The target is small ribosomal subunit protein bS6 from Chloroflexota.

Target sequence: MKRAYEVVVVVRLDLDEATINNTIDQIRGWIEADGGEVQKIDRWGRRKLAYEIKKQREGYYVLYDSLIESRNLGELERNLNLNQNLLRYLVVRKDE

Starting nanobody, numbered sequentially along the chain: EVQLVESGGGLVQAGGSLRLSCVASGITVEDSALAWYRQPPGNERDWVATILFELKYYADSVKGRFTVSRDNAKNTLYLQMNSLEPEDTATYYCWDNWNKIWGQGTLVTVSS

Modelled complex:
Amino acid sequence: MKRAYEVVVVVRLDLDEATINNTIDQIRGWIEADGGEVQKIDRWGRRKLAYEIKKQREGYYVLYDSLIESRNLGELERNLNLNQNLLRYLVVRKDE
Amino acid sequence: EVQLVESGGGLVQAGGSLRLSCVASGITVEDSALAWYRQPPGNERDWVATILFELKYYADSVKGRFTVSRDNAKNTLYLQMNSLEPEDTATYYCWDNWNKIWGQGTLVTVSS
Repeated sequence: MKRAYEVVVVVRLDLDEATINNTIDQIRGWIEADGGEVQKIDRWGRRKLAYEIKKQREGYYVLYDSLIESRNLGELERNLNLNQNLLRYLVVRKDE
Repeated sequence: EVQLVESGGGLVQAGGSLRLSCVASGITVEDSALAWYRQPPGNERDWVATILFELKYYADSVKGRFTVSRDNAKNTLYLQMNSLEPEDTATYYCWDNWNKIWGQGTLVTVSS
């Protein structure tokens, strides 16, 4: 049973634009890998960080409105946590 | 060092209201992914609400009754709880999602 989730990621800005774009696409692929669906990708873009993370003081914020099987969240979060191009991630179940 | 300190809990009658505060140090609440969780007596910790910038998310059980907010000048996260029910009785915790830090909790008891 798919549920609505918001996936928020903060991508490193010390990467070239092609690598940032590839990272965004890779995360879409992880969400969709087991029948999930990305309904909208909202690029908030560059924002300051309140403090330094991995030598970065800014990050590139991307939001994914998604439908995800709850049993697949563990794998998604593991992939997000291991990605060296991400500073941070947040996965939140939307109200339903 | 990141520290989160909750306050504002207490005893309240059903139908009443309380505002919880979470004062943060070592982070800036303005750009942090912060949340409220609650642990009812004898149960596991349940998610209540999350805030990140202008984004606010709520558990279905509290939607329309609870509001998460922050005051950047005071570096404080709030939870406004209205129309309280006995089922809302719990210890409420502030959570910093990115640093994985819990506060110590504040007890809310809602009597019928």

All structures and effects on binding described here are computed, and none has been tested by experiment.

## Mutant 1: W98Y

W98Y, in CDR3, is predicted to diminish binding relative to the starting design, the initial reference. Trp98 rests against target Arg88, whereas the mutant cannot be placed reliably on the target. The broad indole ring may cover this surface better than a phenol.

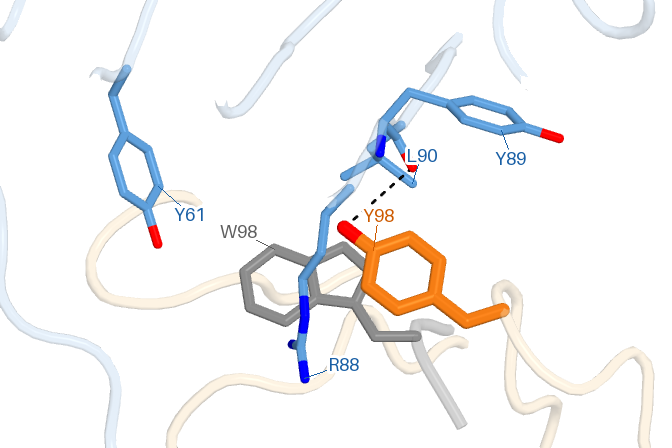
W98Y near target Arg88, Tyr89 and Leu90, with the old side chain gray, the new one orange and target residues blue. In every panel, a dashed line is a polar contact in that particular model; the text follows the consensus of the predictions, so the two can differ.

## Mutant 2: D31G, L52W, Y58L

Together, D31G, L52W and Y58L are predicted to diminish binding. In the reference, CDR1 Asp31 hydrogen-bonds to the backbone of target Ala50, while in CDR2 Leu52 meets target Leu90 and Tyr58 grazes target Asp95. The mutant's orientation is uncertain, and no single mutation can be blamed.

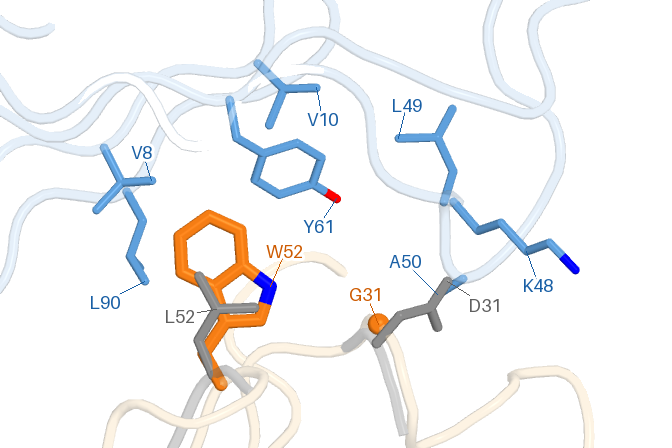
L52W and D31G with target Val8, Ala50, Tyr61 and Leu90.

## Mutant 3: I27W, F53W, Y57F

Predicted binding falls with I27W, F53W and Y57F. Ile27 originally touches target Tyr51, Phe53 lies against target Trp44, Arg47 and Tyr61, and Tyr57 hydrogen-bonds to target Glu6. No dependable complex emerges, so crowding by the tryptophans and loss of the hydroxyl both remain possible causes.

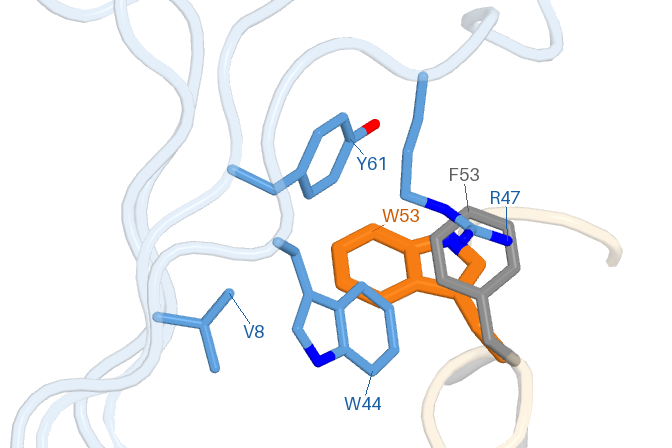
F53W beside target Trp44, Arg47 and Tyr61.

## Mutant 4: Y57F

Alone, Y57F is also predicted to diminish binding. Phenylalanine keeps the ring that contacts target Glu6 and Val92 but lacks the hydroxyl that bonds to Glu6. Although the mutant's placement is unreliable, the result suggests that this carboxylate needs a polar partner.

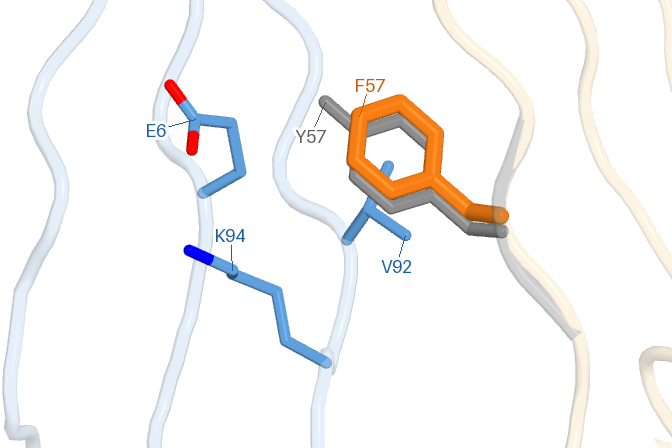
Y57F with target Glu6, Val92 and Lys94.

## Mutant 5: N97R

The CDR3 mutation N97R lowers predicted binding. Asn97 hydrogen-bonds to the backbone of target Tyr89 and sits against target Leu90. Arginine's broad guanidinium group may fit poorly here, but there is no trustworthy model to confirm this.

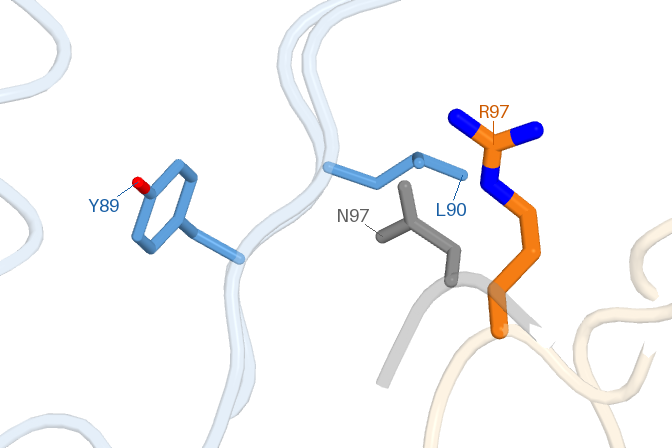
N97R next to target Tyr89 and Leu90.

## Mutant 6: D31F

D31F is predicted to leave binding essentially unchanged and is not retained. The ring gives up the hydrogen bond to target Ala50 but spreads across target Lys48, Leu49 and Ala50, a trade that may roughly balance. Elsewhere, binder Asn99 meets target Tyr51, and target Asp95 loses both its contact with binder Lys63 and its unfavorable proximity to binder Asp60.

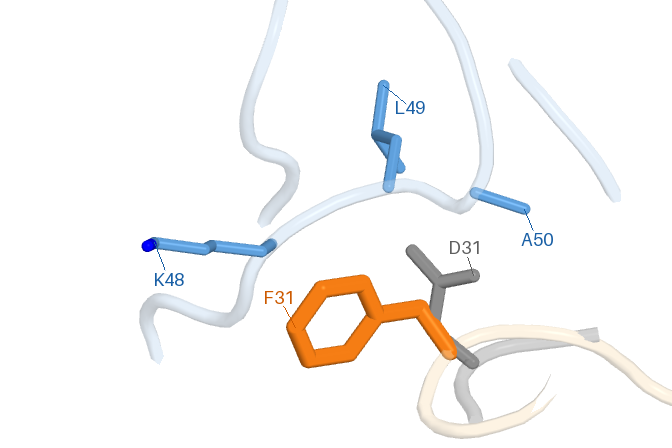
D31F along target Lys48, Leu49 and Ala50.

## Mutant 7: D31M, L52F, F53S

Combining D31M, L52F and F53S is predicted to diminish binding, and the arrangement of the complex becomes uncertain. Methionine cannot reproduce the aspartate's hydrogen bond to target Ala50, phenylalanine adds bulk near target Leu90, and serine removes the ring facing target Trp44, Arg47 and Tyr61. Their individual effects cannot be separated.

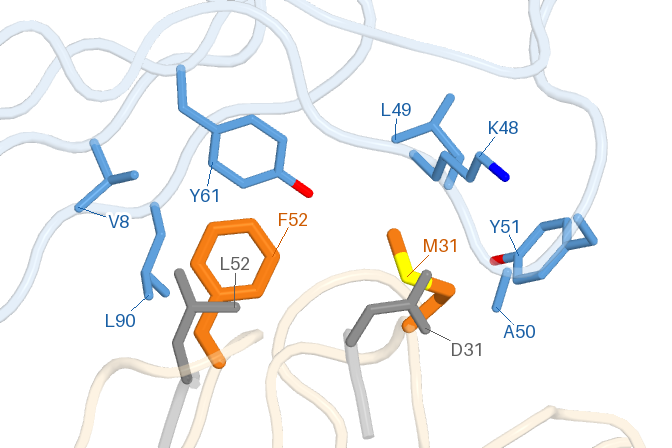
D31M and L52F with target Val8, Ala50, Tyr61 and Leu90.

## Mutant 8: I27V, D31Y, N99D

The combination of I27V, D31Y and N99D is predicted to boost binding and becomes the reference. Val27 preserves the contact with target Tyr51, and Tyr31 exchanges the Ala50 hydrogen bond for contact along target residues 48 to 50. Whereas Asn99 only brushes target Tyr51, Asp99 hydrogen-bonds to it and forms a salt bridge with target Arg88. Binder Leu52 also reaches target Val8, while binder Ala33, Trp47 and Lys63 lose contacts.

The new charge pair is a plausible source of the gain, since a ring at position 31 was neutral in mutant 6, but none of these mutations is tested alone.

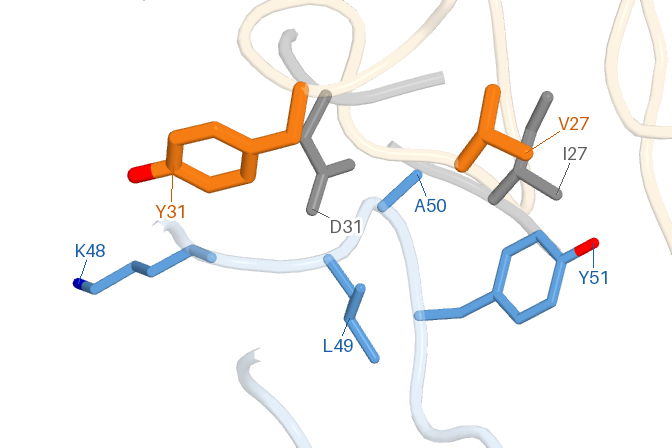
D31Y and I27V beside target Lys48, Leu49, Ala50 and Tyr51.

## Mutant 9: Y57K

Y57K gives a further predicted boost and is carried forward. In the reference, Tyr57 hydrogen-bonds to target Glu6 and leans on target Lys94. Lysine instead forms a salt bridge with Glu6 and hydrogen-bonds to the backbone of target Arg93, Lys94 and Glu96. Taken with Y57F, this suggests that a hydrogen-bond donor, preferably a charged one, matters more here than a ring.

Binder Asn97 and Trp98 gain contacts with target Leu90 and Val8, respectively. Binder Glu54 leaves target Trp44, and Trp98 loses a backbone hydrogen bond to target Arg88.

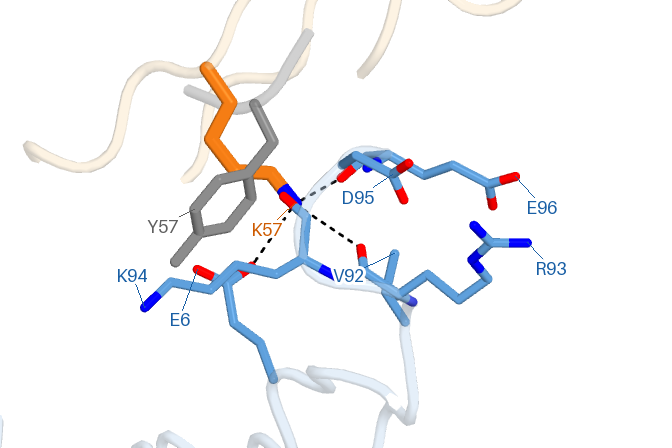
Y57K with target Glu6, Arg93, Lys94 and Glu96.

## Mutant 10: F53H

F53H is predicted to diminish binding sharply, leaving no reliable model of the complex. Histidine is smaller and more polar than phenylalanine, and probably a poorer match for the surface formed by target Trp44, Arg47 and Tyr61.

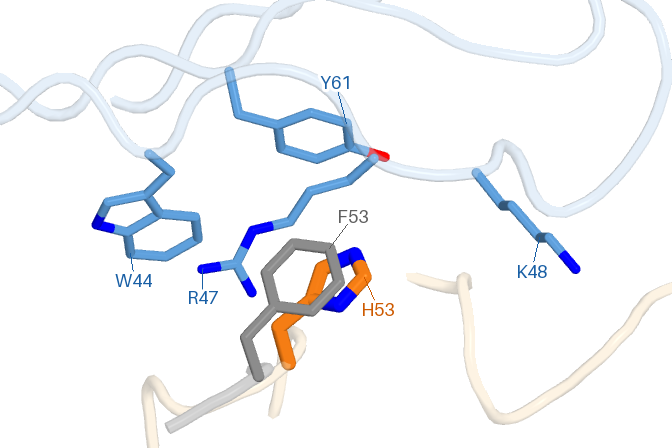
F53H near target Trp44, Arg47 and Tyr61.

## Mutant 11: F53L

A large predicted loss also follows F53L. Leucine still touches target Trp44 and Tyr61 but no longer Arg47. Binder Trp98 loses its packing against target Val8, Tyr89 and Leu90, although it gains a hydrogen bond to the Tyr89 backbone, and binder Ala33 and Leu52 now meet Leu90. Position 53 apparently needs a ring that is both aromatic and nonpolar.

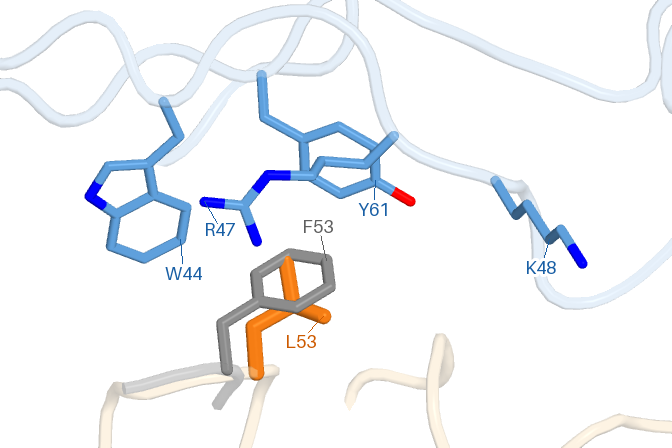
F53L near target Trp44, Arg47 and Tyr61.

## Mutant 12: T50H

In CDR2, T50H is predicted to diminish binding. Thr50 only skims target Glu96, and histidine makes similarly marginal contact with target Leu90 and Val92. Meanwhile, binder Thr28 loses its hydrogen bonds and packing with target Ala50, and binder Lys57 approaches the like-charged target Lys94. The larger side chain may shift the nanobody enough to disturb these other sites.

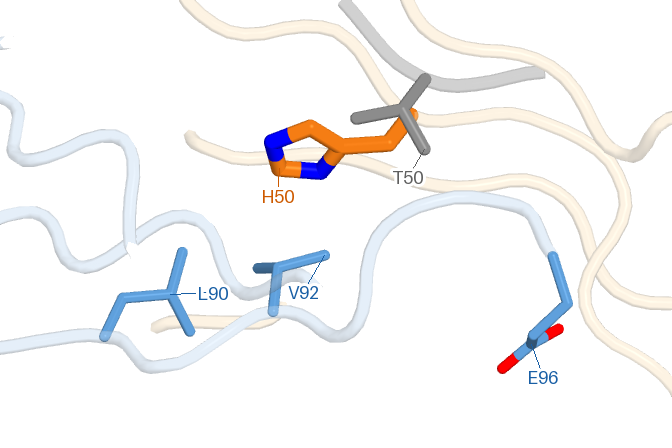
T50H with target Leu90, Val92 and Glu96.

## Mutant 13: G26D

G26D makes no appreciable difference to predicted binding and is not kept. Glycine and aspartate at this CDR1 position both lie at the fringe of target Tyr51, so the added charge seems to find no partner.

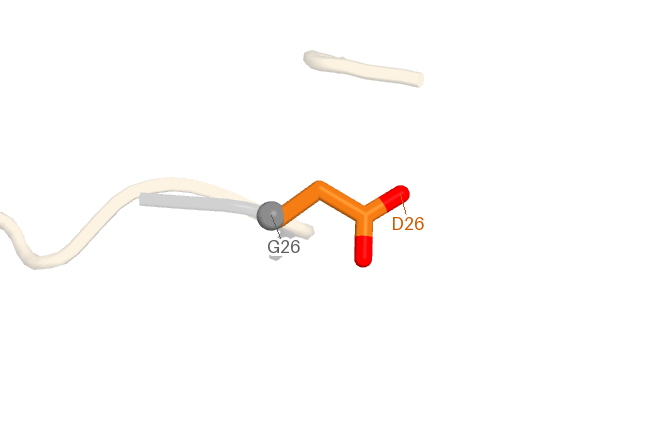
G26D, with no target residue close enough to be drawn.

## Mutant 14: N97K

N97K is predicted to boost binding, and this mutant becomes the reference. Both asparagine and lysine lie against target Leu90, so the contacts do not explain the gain. Arginine was unfavorable in an earlier background, which cautions against crediting positive charge alone.

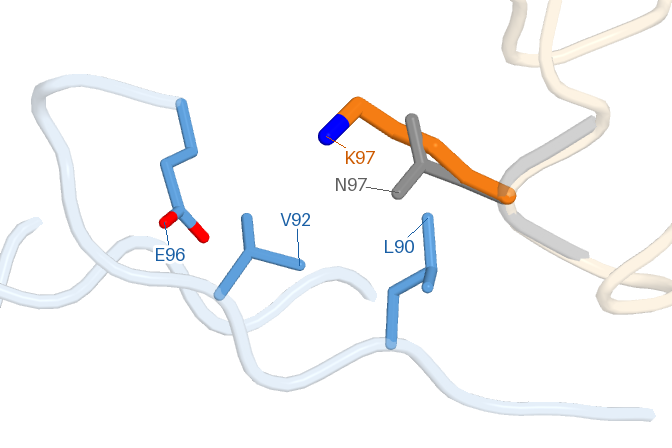
N97K with target Leu90, Val92 and Glu96.

## Mutant 15: L52F

Predicted binding rises with L52F, which is retained. Leu52 contacts target Val8 and Trp44, and phenylalanine keeps both while extending to target Tyr61, probably filling this hydrophobic patch more completely. Binder Tyr37 and Lys97 gain hydrogen bonds to target Glu96, while Lys57 loses packing against target Glu6 but keeps the salt bridge. The loss in mutant 7 may therefore reflect its other mutations or its earlier background.

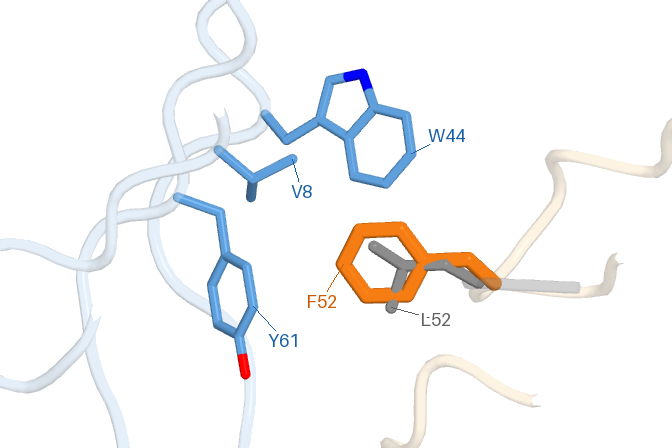
L52F against target Val8, Trp44 and Tyr61.

## Mutant 16: K97G

K97G is predicted to diminish binding severely, and the nanobody no longer settles into a credible position. Glycine removes the side chain that lies on target Leu90 and reaches the backbone of target Glu96. It may also make CDR3 too flexible.

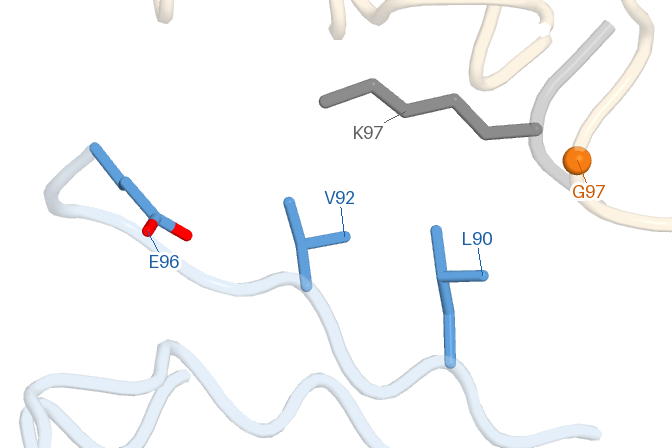
K97G with target Leu90, Val92 and Glu96.

## Mutant 17: T50K

With T50K, predicted binding declines. In the current reference, Thr50 hydrogen-bonds to the backbone of target Glu96, whereas lysine forms a salt bridge with target Glu6. Binder Tyr37 loses its bond to Glu96, and binder Lys57 loses those to the backbone of target Lys94 and Glu96. Another partner for Glu6 apparently cannot compensate, and, as with histidine, a larger residue seems disruptive here.

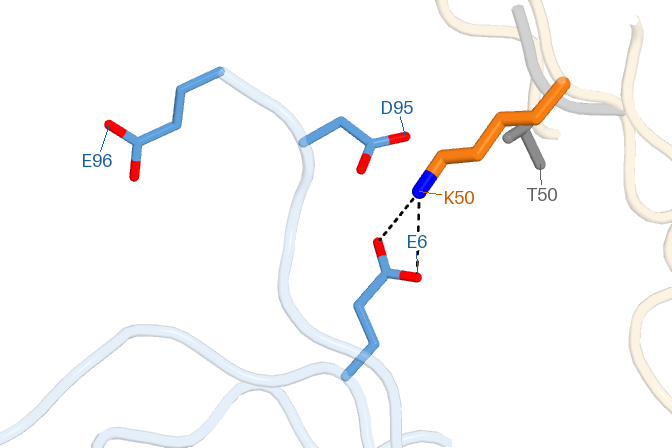
T50K with target Glu6, Asp95 and Glu96.

## Mutant 18: W98F

W98F is predicted to diminish binding markedly. Trp98 now spans target Val8, Val10, Arg88, Tyr89 and Leu90. Phenylalanine keeps most of these contacts and adds a backbone hydrogen bond to Arg88, but misses Val10, and binder Tyr37 and Thr50 lose their bonds to target Glu96. Together with W98Y, this suggests that the site needs the full indole.

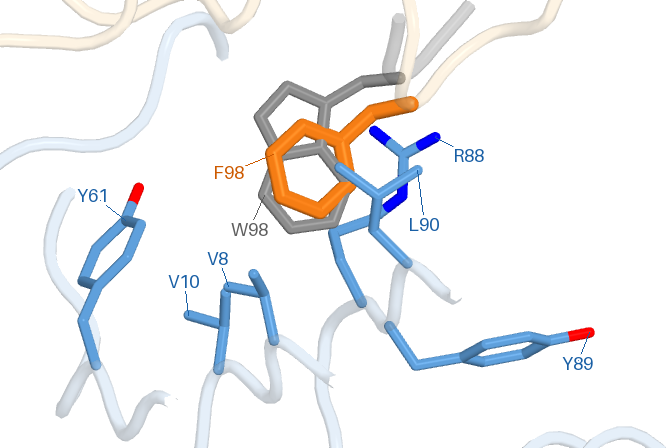
W98F with target Val8, Val10, Arg88, Tyr89 and Leu90.

## Final design

The best design is mutant 15, carrying I27V, D31Y, L52F, Y57K, N97K and N99D. Its interface is modeled with confidence, and it is predicted to bind far better than the starting nanobody.

Final sequence: EVQLVESGGGLVQAGGSLRLSCVASGVTVEYSALAWYRQPPGNERDWVATIFFELKKYADSVKGRFTVSRDNAKNTLYLQMNSLEPEDTATYYCWDKWDKIWGQGTLVTVSS

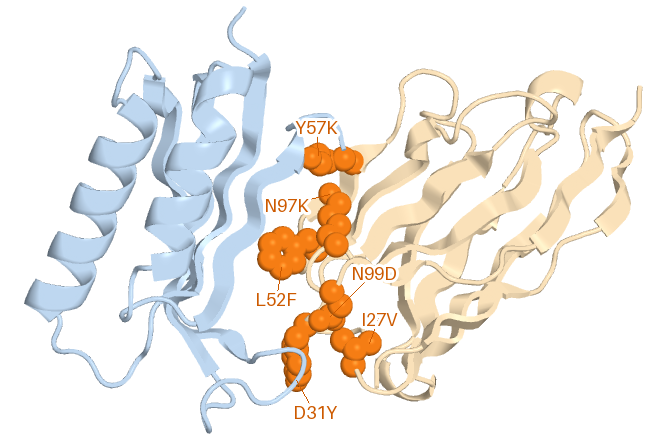
The final complex, with the target pale blue, the binder pale orange and side chains that differ from the start as orange spheres.

## What the predictions favor

The predictions favor an aromatic core against the target's strands. Binder Phe52 and Phe53 together cover target Val8, Trp44, Arg47 and Tyr61, while binder Trp98 spans target Val8, Val10 and residues 88 to 90.

Around this core, they favor matched polar partners. Binder Lys57 pairs with target Glu6, and together with Tyr37, Thr50 and Lys97 it holds the target's C-terminal end. Binder Asp99 engages target Arg88 and Tyr51, and binder Val27, Thr28 and Tyr31 line the target loop from Lys48 to Tyr51, although the three mutations among these residues are supported only as a group.

The changes to avoid in the binder are a smaller ring at 98, histidine or leucine at 53, phenylalanine at 57, glycine or arginine at 97, and bulky residues at 50. A new salt bridge is not predicted to help when it displaces the surrounding hydrogen bonds.